# Minibinder variants against a bacterial BlaI/MecI/CopY family transcriptional regulator

Target sequence: MKPRSHLDLSRRERQIMEAVYKLGSATVSDVMAELPDPPSYSAVRAMLGKLEAKGCLEHRQEGPRYLYLAIVPRQEARESALQRLVRTFFDGSTEKAVTALLGMSAGEMTDEELDRLSAVIEEAKKGDK

Starting binder: SLEELKKRRKEVVEYFKKEQDKLGDLYEKAKENGASEEKLSTIESMIISSVETQDDILDPIDRAIAEVEAQ

Modelled complex:
Amino acid sequence: MKPRSHLDLSRRERQIMEAVYKLGSATVSDVMAELPDPPSYSAVRAMLGKLEAKGCLEHRQEGPRYLYLAIVPRQEARESALQRLVRTFFDGSTEKAVTALLGMSAGEMTDEELDRLSAVIEEAKKGDK
Amino acid sequence: SLEELKKRRKEVVEYFKKEQDKLGDLYEKAKENGASEEKLSTIESMIISSVETQDDILDPIDRAIAEVEAQ
Repeated sequence: MKPRSHLDLSRRERQIMEAVYKLGSATVSDVMAELPDPPSYSAVRAMLGKLEAKGCLEHRQEGPRYLYLAIVPRQEARESALQRLVRTFFDGSTEKAVTALLGMSAGEMTDEELDRLSAVIEEAKKGDK
Repeated sequence: SLEELKKRRKEVVEYFKKEQDKLGDLYEKAKENGASEEKLSTIESMIISSVETQDDILDPIDRAIAEVEAQ
């Protein structure tokens, strides 16, 4: 059982991180333009600073403004988010989560995509020792 | 009712927007007047606290709205 004291980003923090990942790098104004129902400029700036203090972002000076970039690689952030989703909504079962995703997407996937998924499953079975 | 929940949501958003705008103005005035980094950081913490409080109040309202709209 893992300790719970560290954690998950707040809803606003998650929205901001998604905006920064989408844009690659972002000013305060860039983030505001991406947020639904954005708070004030001062609030977004303060929250970007908080995310930086948490080690999620860094900044570079670009003229009179800061340009924010994600420190955590997008791949690692994706893995963390998926682990959280599986634990929260699928009782920690990867099988249930994958089954649900395929059920939601099956009519939209090409034969090539399905073949690639099958190959991934086959490789996982080999690596299972 | 749904209309009452949406009215309450709007009142909360307006209340906290005024607070955040006031704090933002205080920050900019303090910065123009050469305030210490410590004072500026304190004002920023107040702004962040205002947003967090707003979200804590809005979350149950938004859940209630979603439940009503799902029926």

All structures and binding outcomes described here are computed, and none has been measured.

## E44D/S45D

E44D/S45D, in the binder's second helix, ranks far better than the starting design. D44 keeps the salt bridge that E44 makes with target R45 and also rests against target A46, while binder I48 gains contact with target M47. Position 45 has no lasting contact before or after. The shorter acid may let the helices sit closer, though the two mutations are not separated here. This variant becomes the incumbent.

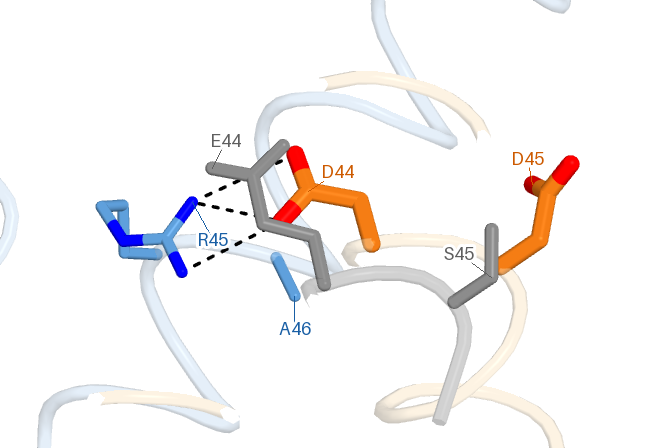
E44D/S45D with target R45 and A46, showing old side chains in gray, new ones in orange and target residues in blue. Dashes in these pictures mark polar contacts in a single prediction; the text goes by what most predictions agree on, which may be fewer bonds.

## G24S/Y27M

G24S/Y27M, in the first helix, is expected to reduce affinity. S24 adds a hydrogen bond to target S42, but M27 only grazes target R45, against which the tyrosine lies. Binder V51 picks up target P39, while I47 loses target A46 and K31 comes near the like charge of target R45. The weaker packing and the repulsion may outweigh the gains, and the incumbent stays.

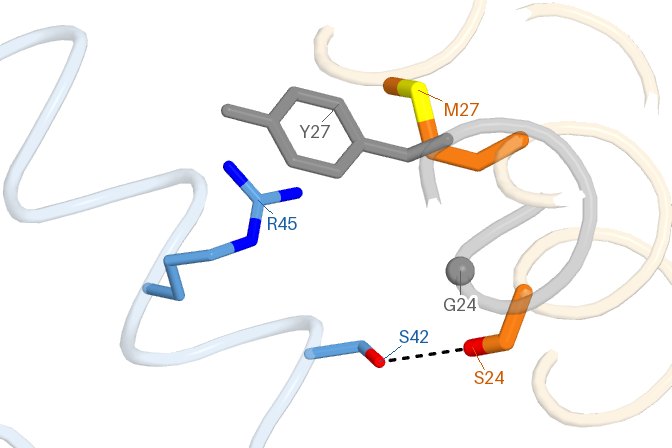
G24S/Y27M with target S42 and R45.

## Y27I/D44F

With Y27I/D44F the design ranks far worse, and no reliable binding pose emerges. The incumbent holds target R45 with both the Y27 ring and the D44 carboxylate. Removing the two together plausibly leaves that arginine without a partner.

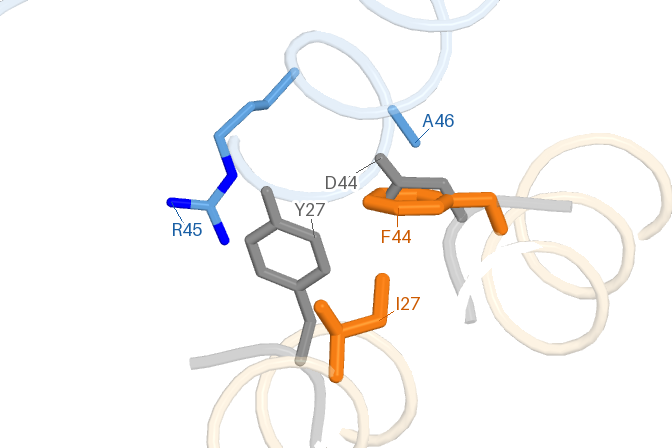
Y27I/D44F with target R45 and A46.

## D44L/S49G

D44L/S49G is predicted to destabilize the complex severely, leaving the binder's placement uncertain. Leucine resembles aspartate in shape but cannot form its salt bridge with target R45. Binder S49 has no stable target contact to lose, although glycine there could loosen the helix.

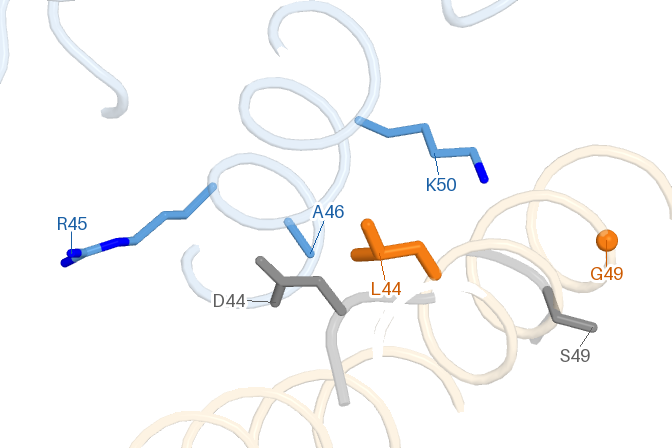
D44L/S49G with target R45, A46 and K50.

## D44I/I48W

A large drop in affinity is expected for D44I/I48W, which yields no trustworthy pose. The acid facing target R45 is gone, and a bulky indole replaces the isoleucine that fits against target A46, M47 and K50. Lost charge pairing, crowding or both could be responsible.

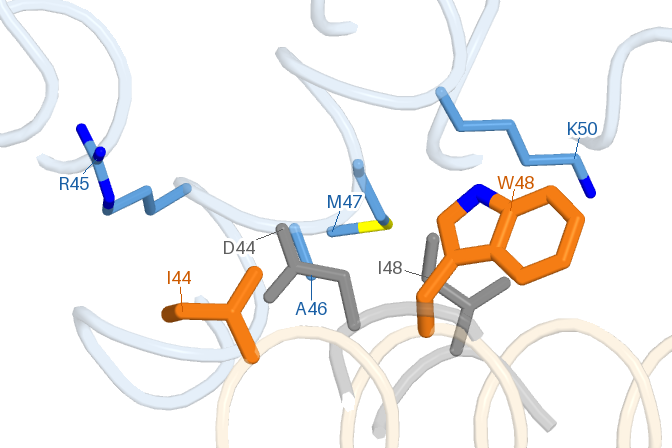
D44I/I48W with target R45, A46, M47 and K50.

## D44W/D55K

D44W/D55K ranks far below the incumbent, and the prediction settles on no clear arrangement. In the incumbent, D44 pairs with target R45, and D55 with target R11 and R12. Both acids are removed, and the new lysine would probably be repelled by the arginines.

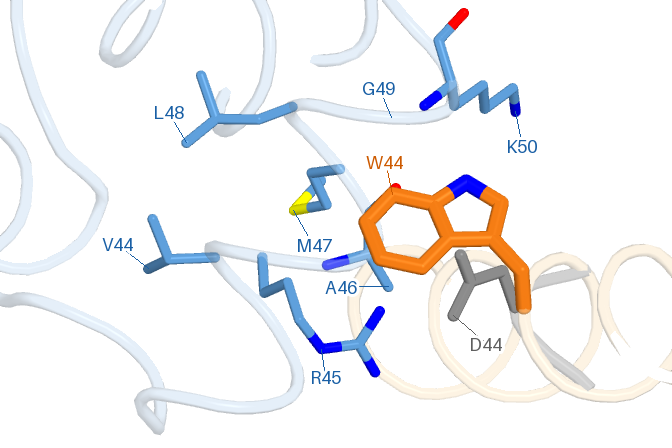
D44W laid onto the earlier design's pose, with nearby target residues including R45, A46 and K50.

## I48F

On its own, I48F is predicted to destabilize the complex. I48 touches target A46, M47 and K50, whereas F48 retains only M47. Binder V51 gains target A43, but D59 loses its salt bridge to target R11. The flat, rigid ring seems to fit this shallow surface less well than a branched aliphatic side chain, so I48 is kept.

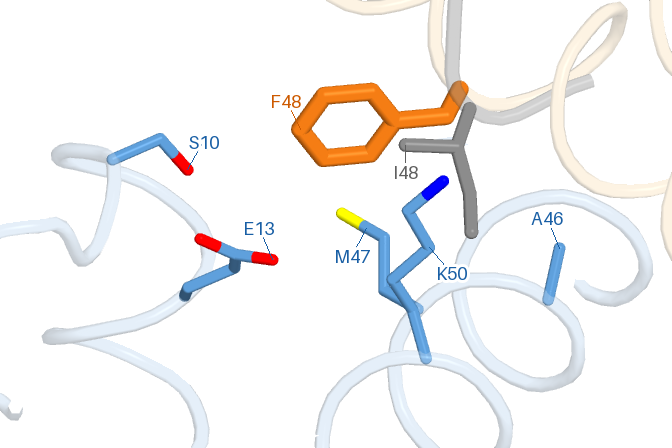
I48F with target residues including A46, M47 and K50.

## I47L

I47L is expected to enhance affinity. Leucine keeps the isoleucine's contacts with target A43 and A46 and also reaches S42. Binder Q20 gains a hydrogen bond to the backbone of target S40, and V51 trades target M47 for P39. Moving the branch one carbon outward probably suits this patch of small residues, and leucine is also the better helix former. The mutation is carried forward.

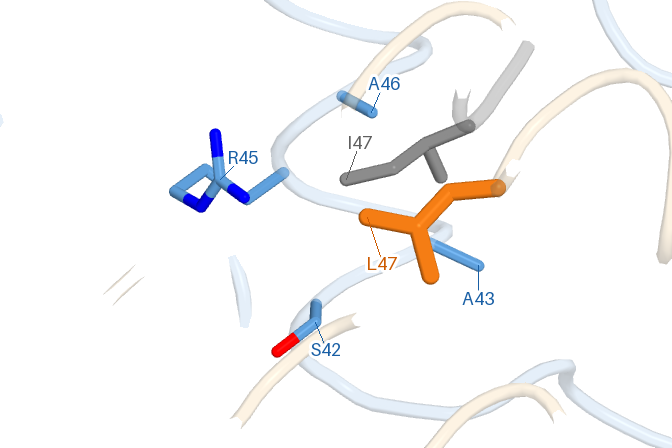
I47L with target S42, A43, R45 and A46.

## V13L/P60I

The V13L/P60I variant ranks better and becomes the incumbent. In the first helix, L13 reaches the target's loop residue D37, with which valine has no steady contact, and binder Q20 now leans against target A43. Position 60 stays off the interface, but replacing a proline may regularize the second helix just after D59. Either mutation could supply the gain.

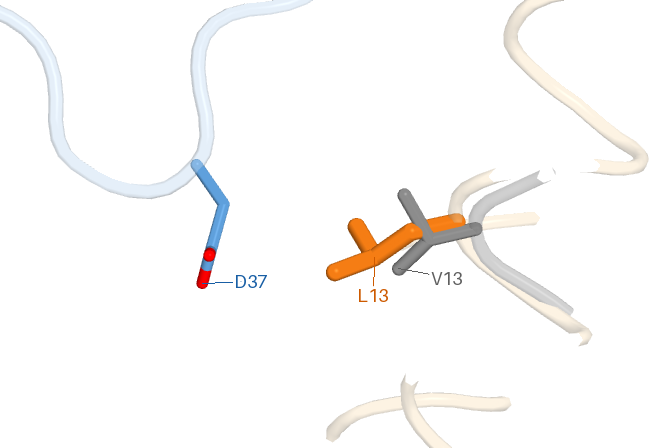
V13L with target D37.

## K10A/Q54M

K10A/Q54M leaves the ranking about the same and is not adopted. Binder position 10 makes no persistent contact as lysine or alanine. M54, like Q54, only brushes target R12 and D37.

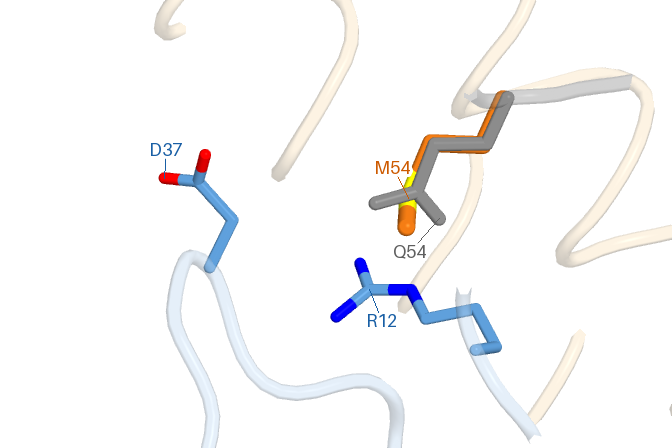
Q54M with target R12 and D37.

## K7E/S41D

No appreciable change in affinity is expected from K7E/S41D. Binder position 7 remains away from the target. D41 comes within marginal reach of target K50 but forms no salt bridge, so the complementary charge appears to add little. The incumbent stands.

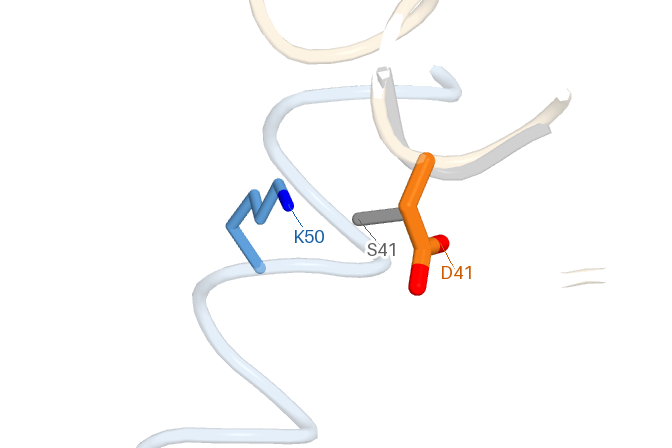
S41D with target K50.

## K7E

K7E alone ranks level with the incumbent and is set aside. Neither side chain engages the target, which probably explains why this charge reversal in the first helix is tolerated.

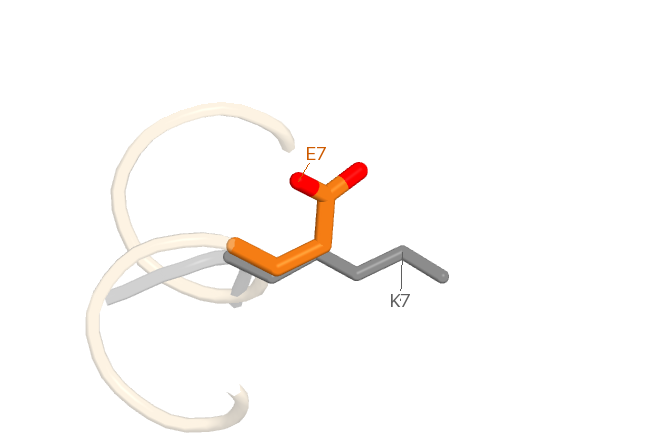
K7E, with no target residue close enough to be drawn.

## G24L/Y27W

G24L/Y27W is predicted to be strongly destabilizing, and no dependable pose is found. Binder G24 sits just at the edge of contact with target S42, and Y27 lies along target R45. Enlarging both may crowd the interface, but the effect cannot be assigned to either alone.

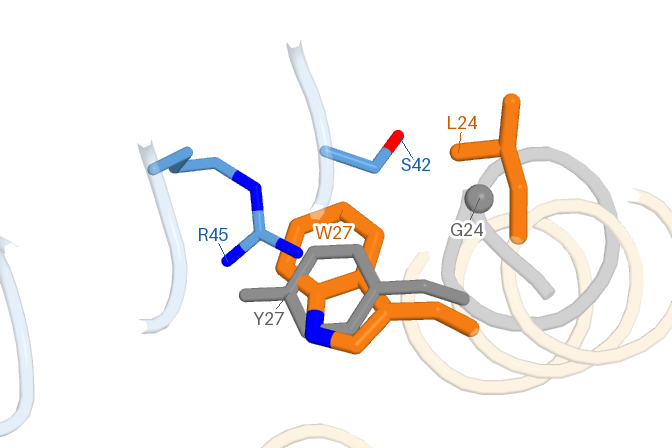
G24L/Y27W with target S42 and R45.

## S49A

The ranking hardly moves with S49A. Neither serine nor alanine at this second-helix position holds a target contact, and alanine's greater helix propensity brings no evident benefit. The incumbent keeps S49.

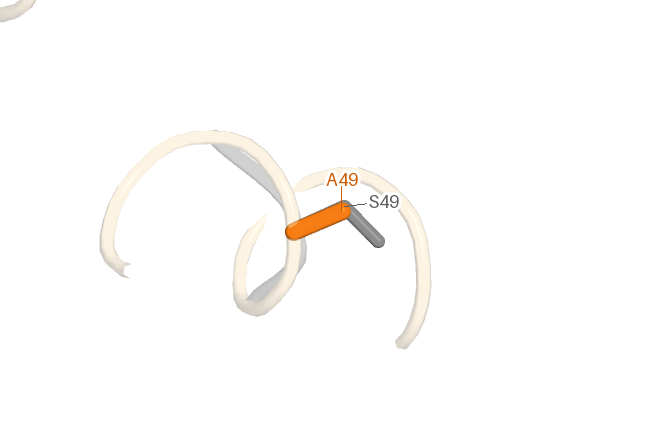
S49A, with no target residue close enough to be drawn.

## Q54M

By itself, Q54M is predicted to be neutral for the complex. Both side chains merely skim target R12 and D37, apparently too lightly for the switch from polar to hydrophobic to matter. Q54 stays.

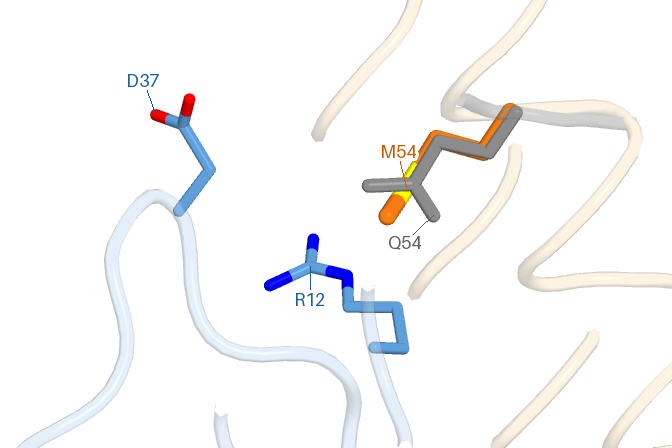
Q54M with target R12 and D37.

## S41E/L47I

S41E/L47I ranks worse than the incumbent. E41 makes only glancing contact with target K50, where serine makes none that lasts. I47 keeps target S42 and A43 but gives up A46, and binder V51 loses contact with target R12. The return to isoleucine is the likelier cause, since I47L alone ranks better and an acid at 41 is tolerated in K7E/S41D.

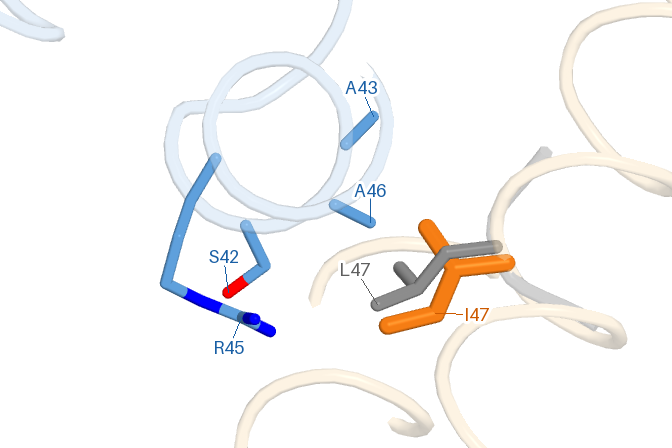
L47I with target S42, A43, R45 and A46.

## R9K/D44K

Affinity is expected to fall sharply with R9K/D44K. K9 preserves the salt bridge to target D37. K44 still touches target A46 but cannot pair with R45, which loses contact with binder Y27 and forms a salt bridge with binder E28 instead. Binder D62 also ends up near the like charge of target D37. The charge reversal at 44 is the probable culprit, and the incumbent is retained.

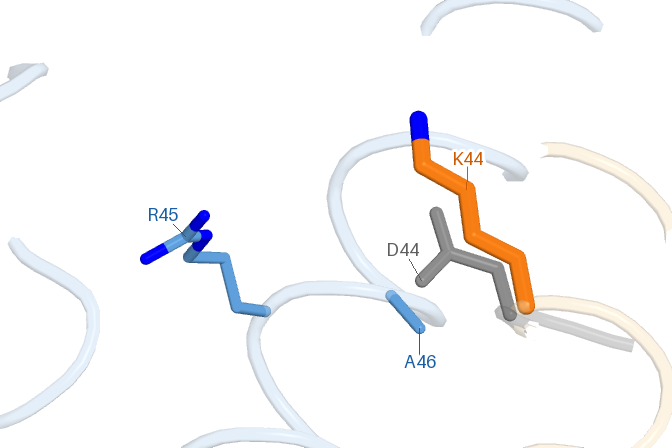
D44K with target R45 and A46.

## L13K/K39I

L13K/K39I ranks about even with the incumbent and is not kept. K13 lies against target D37 as leucine does and adds a salt bridge, while binder V51 loses target R12. Binder position 39 stays out of contact. These changes may offset each other, or an exposed ion pair may simply be worth little.

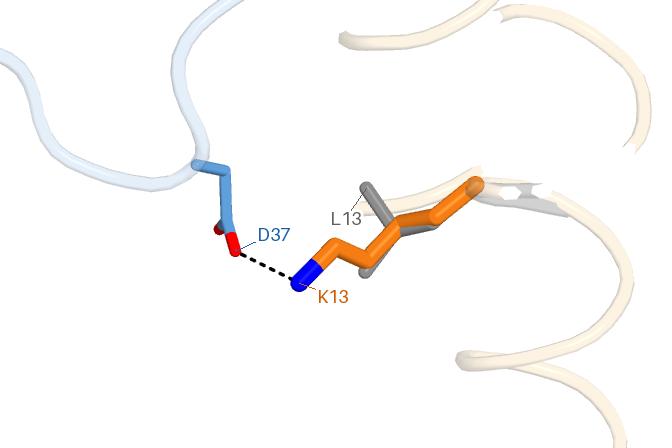
L13K with target D37.

## D45S/T53V

D45S/T53V is expected to leave affinity essentially unchanged, so the incumbent stays. Neither second-helix position holds a target contact before or after. Restoring S45 at no apparent cost suggests that E44D supplies most of the gain in E44D/S45D, although T53V keeps this from being a clean test.

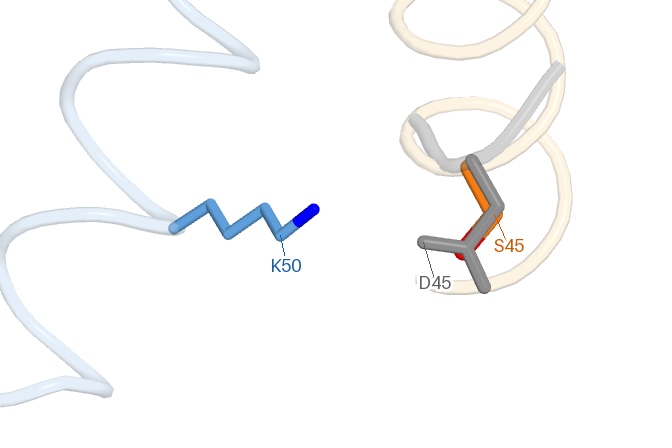
D45S with target K50.

## Final design

The best design carries V13L/E44D/S45D/I47L/P60I. It ranks far better than the start, and its interface is predicted with confidence.

Final binder: SLEELKKRRKEVLEYFKKEQDKLGDLYEKAKENGASEEKLSTIDDMLISSVETQDDILDIIDRAIAEVEAQ

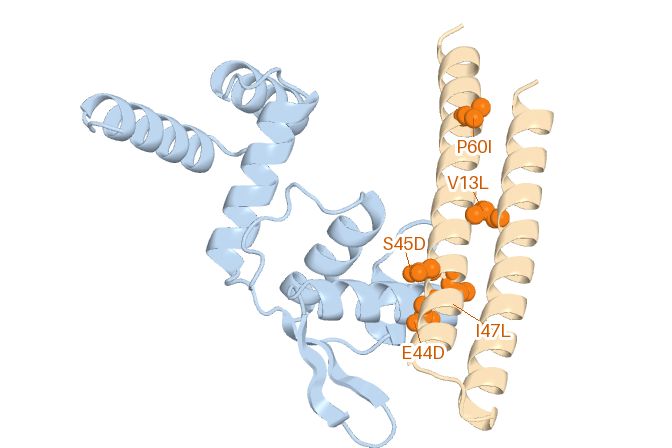
The final complex, with the target in pale blue, the binder in pale orange and side chains that differ from the start as orange spheres.

## What the target wants

The predictions favor a second helix with aliphatic side chains flanked by acids. Binder D44 pairs with target R45, D55 with R12 and D59 with R11. Aspartate appears best at 44, where every hydrophobic or basic replacement ranks far worse, though always alongside another mutation.

Between the acids, binder L47 covers target S42, A43 and A46, I48 meets A46, M47 and K50, and V51 touches R12, P39 and M47. Shape matters here: leucine ranks above isoleucine at 47, and isoleucine above phenylalanine at 48.

On the first helix, the favored design keeps Y27 against target R45, a glycine at 24 near target S42, and Q20 bonded to the backbone of target S40. Binder R9 pairs with target D37, which either leucine or lysine at 13 can also reach.

The predictions argue against removing the acids, facing the target's arginines with positive charge, placing aromatics at 48, and enlarging 24 and 27 together. The substitutions tried at binder positions 7, 10, 39, 53 and 54, along with S41D and S49A, appear to offer little.